Interviewer: The target is a phosphopantetheine-binding protein from Phreatobacter: MTDTASAFGDDQLTRDLVEVIAKEGMVDLNGVGPDTTLESLNIASVDYMMILAAIEEKFQVYVPMDESLAQVKDVGGLIAVLKEHIQKAQQA

The starting antibody Fv, numbered sequentially along each chain, is: VH: EVQLVQSGAEVKKPGSSVKVSCKASGYTSTNFSMHWVRQAPGQGLEWIGEIDTEDGETNYNQKFKDRATLTVDKSTSTAYMELSSLRSEDTAVYYCARDFYFVDLVIPLDIWGQGTLVTVSS VL: DIQMTQSPSSVSASVGDRVTITCKASQGIDNEYAWYQQKPGKSPKLLIYAANRLQSGVPSRFSDSGSGTDFTLTISSLQPEDFATYFCQQSYSVPWTFGGGTKVEIK

How does it sit?

Designer: Heavy-chain CDR-H3 covers a largely hydrophobic patch including target L38, Y48, M49, M65 and L69. Salt bridges join heavy-chain R98 to target E67 and light-chain R53 to target E56. All structures and binding outcomes here are computed, not measured.

Interviewer: Heavy-chain V103 rests against target Y48. Is complex formation favoured or disfavoured by V103->A?

Designer: Disfavoured, in the prediction. No reliable pose emerges; alanine may leave too little hydrophobic surface.

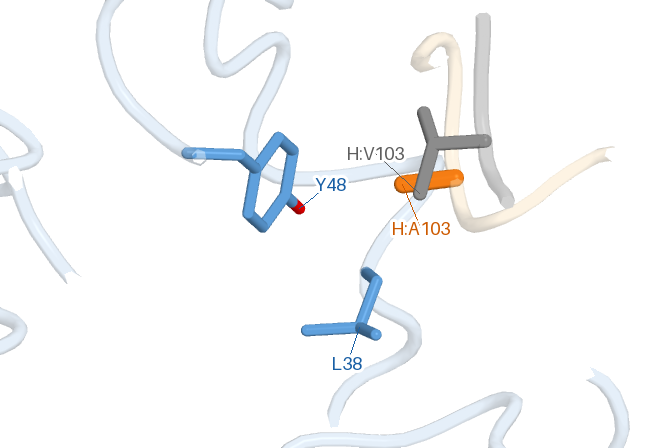
Heavy-chain V103->A near target L38 and Y48, with the old side chain gray, the new orange and target residues blue. Only one of the repeated predictions is pictured each time, with dashes for its possible hydrogen bonds; the discussion ignores those that don't recur across predictions.

Interviewer: Light-chain Q55, in CDR-L2, grazes target Y62. With Q55->E, does the binder hold on any differently?

Designer: Not really; predicted binding is about the same, so the incumbent stays. Glutamate also just grazes that tyrosine, probably too peripherally for its charge to matter.

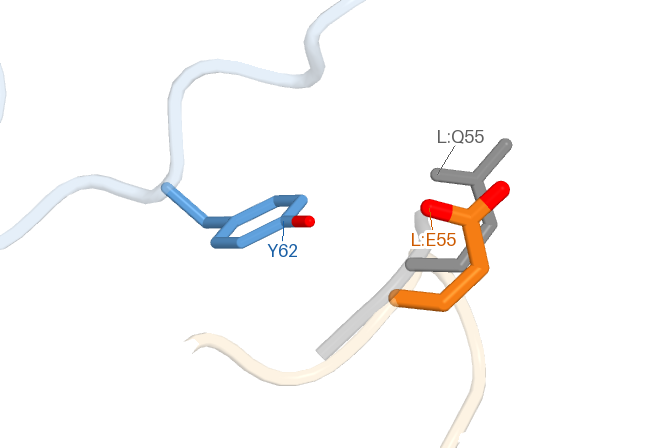
Light-chain Q55->E beside target Y62.

Interviewer: Heavy-chain F100, in CDR-H3, contacts target M65, D66 and A70. Would F100->L improve our hit?

Designer: Yes, a predicted improvement, and the new incumbent. Leucine keeps only target D66 and A70, while heavy-chain D104 loses its packing against target S45. These contacts don't explain the gain.

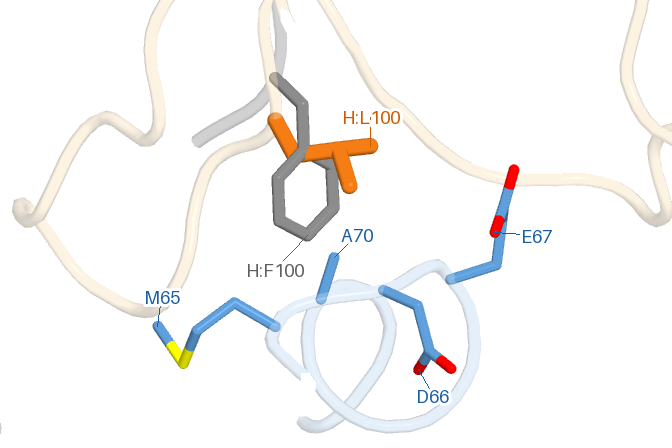
Heavy-chain F100->L with target M65, D66, E67 and A70.

Interviewer: Heavy-chain D104 now only brushes target S45. What is the expected outcome of D104->I?

Designer: Likely impaired relative to the incumbent. The pose is uncertain, so the cause is too.

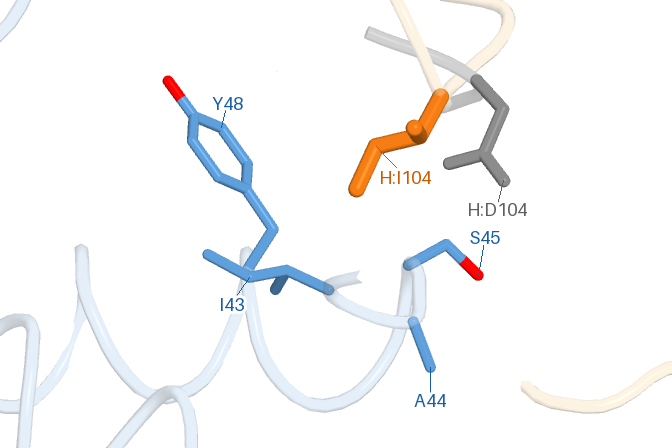
Heavy-chain D104->I near target S45 and Y48.

Interviewer: Consider heavy-chain F32->Y, D104->I and L105->F together. F32, in CDR-H1, has no steady contact, D104 brushes target S45, and L105 meets target S45, M49 and M65. Does this damage the interface?

Designer: No, it likely benefits binding, and all three carry forward. The pose shifts: heavy-chain I104 meets target L38, Y48 and L69, and heavy-chain F105 covers target M49, M65, L69 and A70. The new tyrosine makes no steady contact.

Heavy-chain F102 trades target L38 for A70 and gains a backbone hydrogen bond to target S45, while heavy-chain V103 reaches target E39. Heavy-chain R98 loses its salt bridge, and heavy-chain L100 leaves target D66. Broader hydrophobic packing plausibly outweighs those losses. D104->I alone was a setback, so context seems to matter, and no single replacement earns the credit.

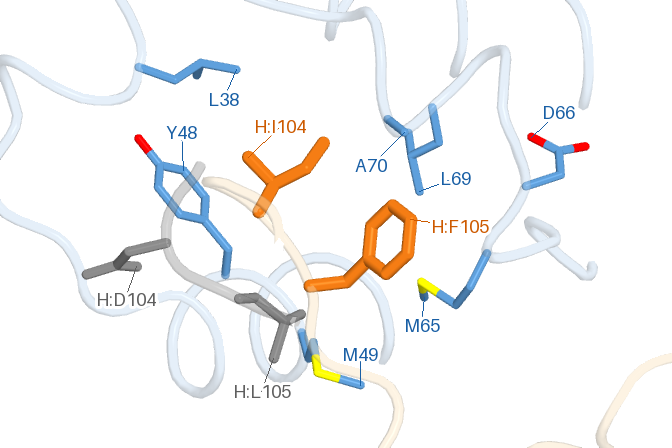
Heavy-chain L105->F and D104->I among target L38, Y48, M49, M65, L69 and A70.

Interviewer: Light-chain N31, in CDR-L1, has no lasting target contact. Is N31->I likely to harm binding?

Designer: No, it is predicted to help, and joins the incumbent. Isoleucine reaches target V46 and M50, probably extending the hydrophobic interface where polar asparagine could not.

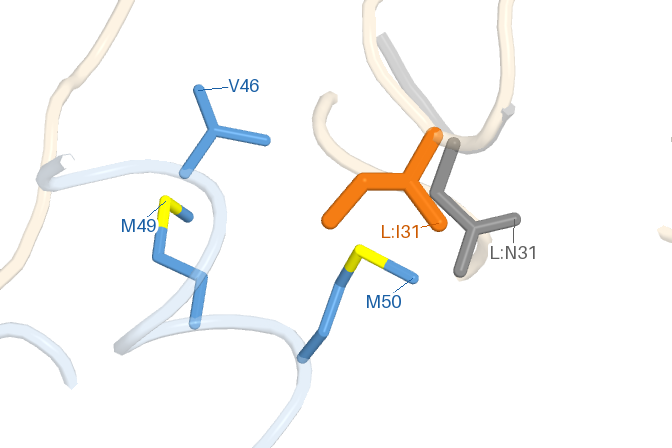
Light-chain N31->I with target V46, M49 and M50.

Interviewer: Heavy-chain I107, in CDR-H3, skims target M65. Is complex formation favoured by I107->L?

Designer: It is predicted to be strongly disfavoured. Leucine skims the same methionine, so the contacts offer no explanation.

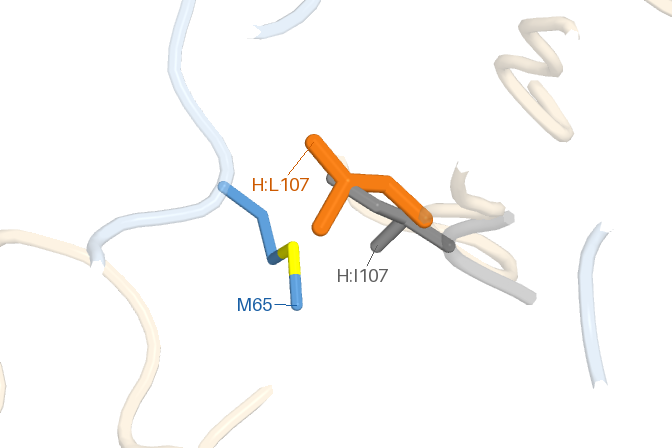
Heavy-chain I107->L beside target M65.

Interviewer: Heavy-chain V103 now contacts target L38 and E39, and its backbone hydrogen-bonds to target S45. Does V103->G change the binder's hold?

Designer: Yes, it is expected to lose much of its hold. No dependable pose appears. Glycine removes the packing side chain and may also loosen the loop.

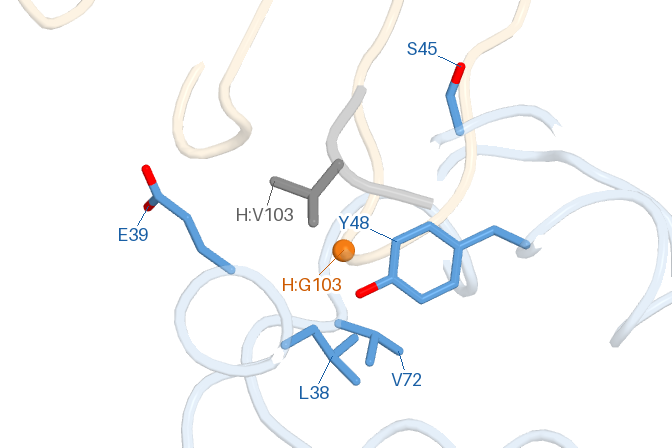
Heavy-chain V103->G near target L38, E39 and S45.

Interviewer: Heavy-chain F105 covers target M49, M65, L69 and A70. Would going back with F105->L improve on the incumbent?

Designer: No, a large predicted setback. Leucine keeps the first three contacts but misses target A70, suggesting that the broader aromatic ring fills this site better.

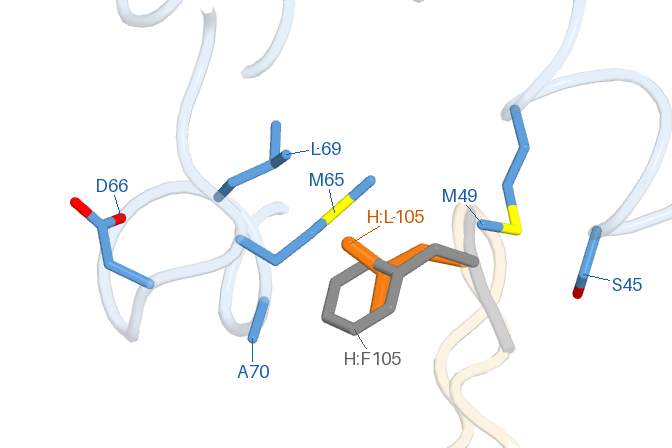
Heavy-chain F105->L among target M49, M65, L69 and A70.

Interviewer: Light-chain E32, in CDR-L1, lies against target V46. What should we expect from E32->H?

Designer: Likely impaired binding relative to the incumbent. Histidine keeps that contact and light-chain D30 gains one with target M50, so lost packing is not an evident cause.

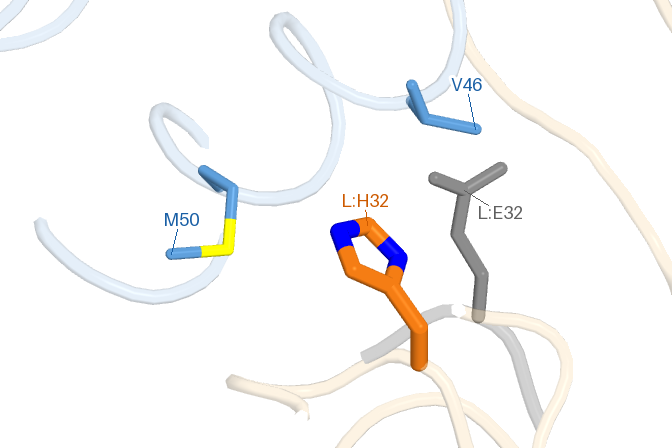
Light-chain E32->H with target V46 and M50.

Interviewer: Take heavy-chain I104->W, V106->I and I107->Y. I104 contacts target L38, Y48 and L69; V106 grazes target S45, V46 and M49; I107 skims target M65. Does this design damage the interface?

Designer: Yes, predicted binding suffers greatly. In a shifted pose, tryptophan keeps target Y48 and makes a backbone hydrogen bond to target S45, but leaves both leucines. The new isoleucine touches only lightly, and tyrosine has no steady contact. Heavy-chain F102 and V103 lose their hydrogen bonds, and heavy-chain F105 loses target L69, although heavy-chain R98 and L100 re-engage. Added bulk may displace the loop.

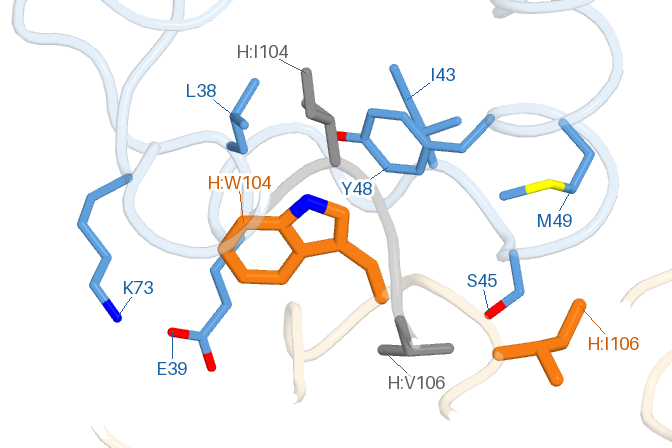
Heavy-chain I104->W and V106->I near target L38, S45, Y48 and M49, with the old binder laid onto the new pose.

Interviewer: Heavy-chain V103 meets target L38, E39 and S45, heavy-chain V106 grazes target S45, V46 and M49, and light-chain I31 meets target V46 and M50. Is combining V103->S, V106->G and I31->F likely to be harmful?

Designer: Yes, very harmful to predicted binding. There is no trustworthy pose. Losing both valines may unsettle CDR-H3, but the three effects cannot be separated.

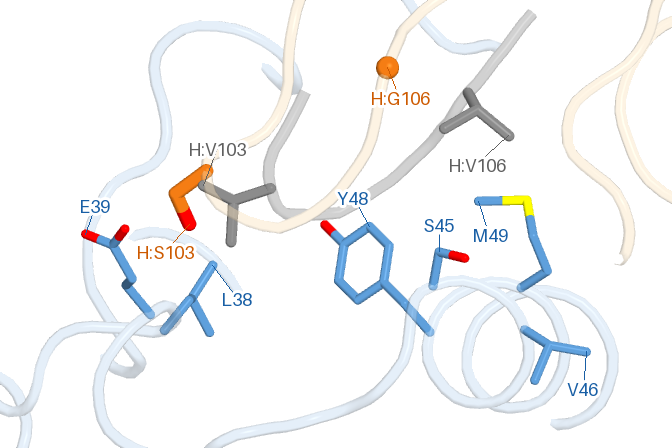
Heavy-chain V103->S and V106->G near target L38, E39, S45, V46 and M49.

Interviewer: Back to heavy-chain I107, skimming target M65. Does I107->V favour or disfavour the complex?

Designer: It strongly disfavours it, as modelled, even though valine makes fuller contact with that methionine. Perhaps isoleucine's exact shape supports the loop, since leucine cannot substitute either.

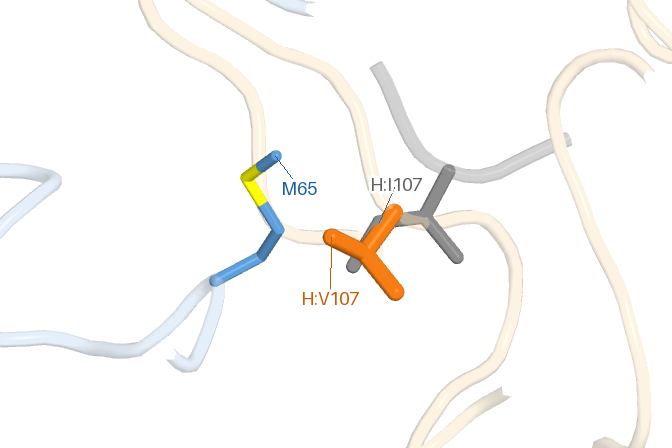
Heavy-chain I107->V beside target M65.

Interviewer: Light-chain R53, in CDR-L2, pairs with target E56, hydrogen-bonds to the target V63 backbone and leans on target M65. Does the binder hold differently with R53->I?

Designer: Yes, its predicted hold weakens sharply. No clear pose results, plausibly because isoleucine's side chain supplies neither the charge nor the hydrogen bond.

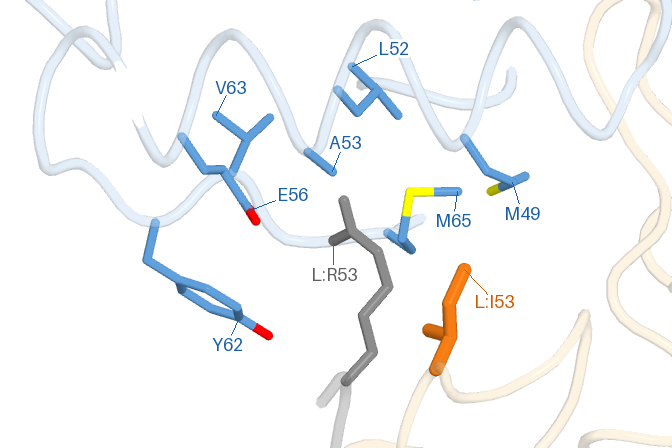
Light-chain R53->I with target E56, V63 and M65.

Interviewer: With heavy-chain V103 now against target L38 and E39 and bonded to target S45, would V103->A improve this incumbent?

Designer: No, a large computed setback. Alanine touches target L38 and Y48 but loses target E39 and the hydrogen bond. Valine's bulk may help position the backbone.

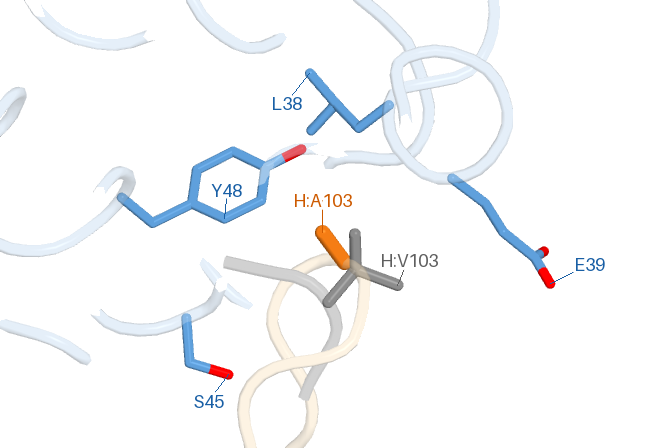
Heavy-chain V103->A with target L38, E39, S45 and Y48.

Interviewer: What is expected from heavy-chain F105->L and V106->L with light-chain I31->Q? The phenylalanine covers target M49, M65, L69 and A70, the valine grazes target S45, V46 and M49, and the isoleucine meets target V46 and M50.

Designer: Likely severe impairment relative to the incumbent, with no convincing pose. F105->L was costly alone, and polar glutamine may suit the hydrophobic patch poorly.

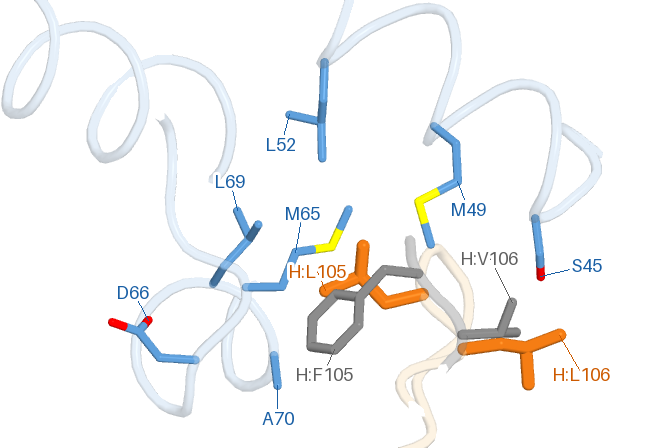
Heavy-chain F105->L and V106->L near target M49, M65, L69 and A70.

Interviewer: Heavy-chain I107 skims target M65, light-chain I31 meets target V46 and M50, and light-chain E32 meets target V46. Do I107->F, I31->L and E32->Q together damage the interface?

Designer: Yes, binding is expected to suffer badly. Phenylalanine presses on target M65, leucine keeps only target V46, and glutamine has no steady contact. The pose shifts, and heavy-chain R98 and L100 re-engage, but both backbone bonds to target S45 disappear and heavy-chain I104 leaves target L38. That trade may explain the loss.

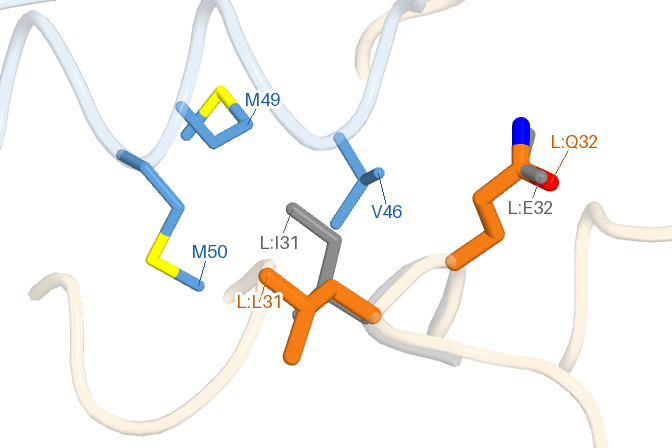
Light-chain I31->L and E32->Q near target V46, M49 and M50, with the old binder laid onto the new pose.

Interviewer: Which design comes out best?

Designer: The one carrying heavy-chain F32->Y, F100->L, D104->I and L105->F with light-chain N31->I: VH: EVQLVQSGAEVKKPGSSVKVSCKASGYTSTNYSMHWVRQAPGQGLEWIGEIDTEDGETNYNQKFKDRATLTVDKSTSTAYMELSSLRSEDTAVYYCARDLYFVIFVIPLDIWGQGTLVTVSS VL: DIQMTQSPSSVSASVGDRVTITCKASQGIDIEYAWYQQKPGKSPKLLIYAANRLQSGVPSRFSDSGSGTDFTLTISSLQPEDFATYFCQQSYSVPWTFGGGTKVEIK

It is predicted to bind far better than the start, with moderate confidence in its interface.

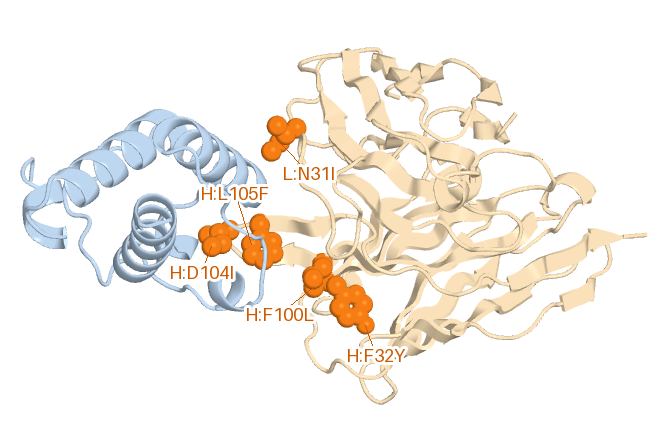
The whole final complex, target pale blue and binder pale orange, with side chains that differ from the start as orange spheres.

Interviewer: What does this target want from a binder?

Designer: The predictions favour a closely fitted hydrophobic CDR-H3. On the heavy chain, that means valine at 103 against target L38 and E39, isoleucine at 104 against target L38, Y48 and L69, and phenylalanine at 105 across target M49, M65, L69 and A70. The backbones of heavy-chain F102 and V103 bond to target S45.

On the light chain, they favour isoleucine at 31 over target V46 and M50, glutamate kept at 32, and positively charged arginine at 53 facing target E56.

They argue against shrinking heavy-chain 103 or 105, enlarging several loop residues at once, or replacing heavy-chain I107, however slight its contact looks. Regaining the salt bridge to target E67 does not appear to repay losing the loop's fit around target S45.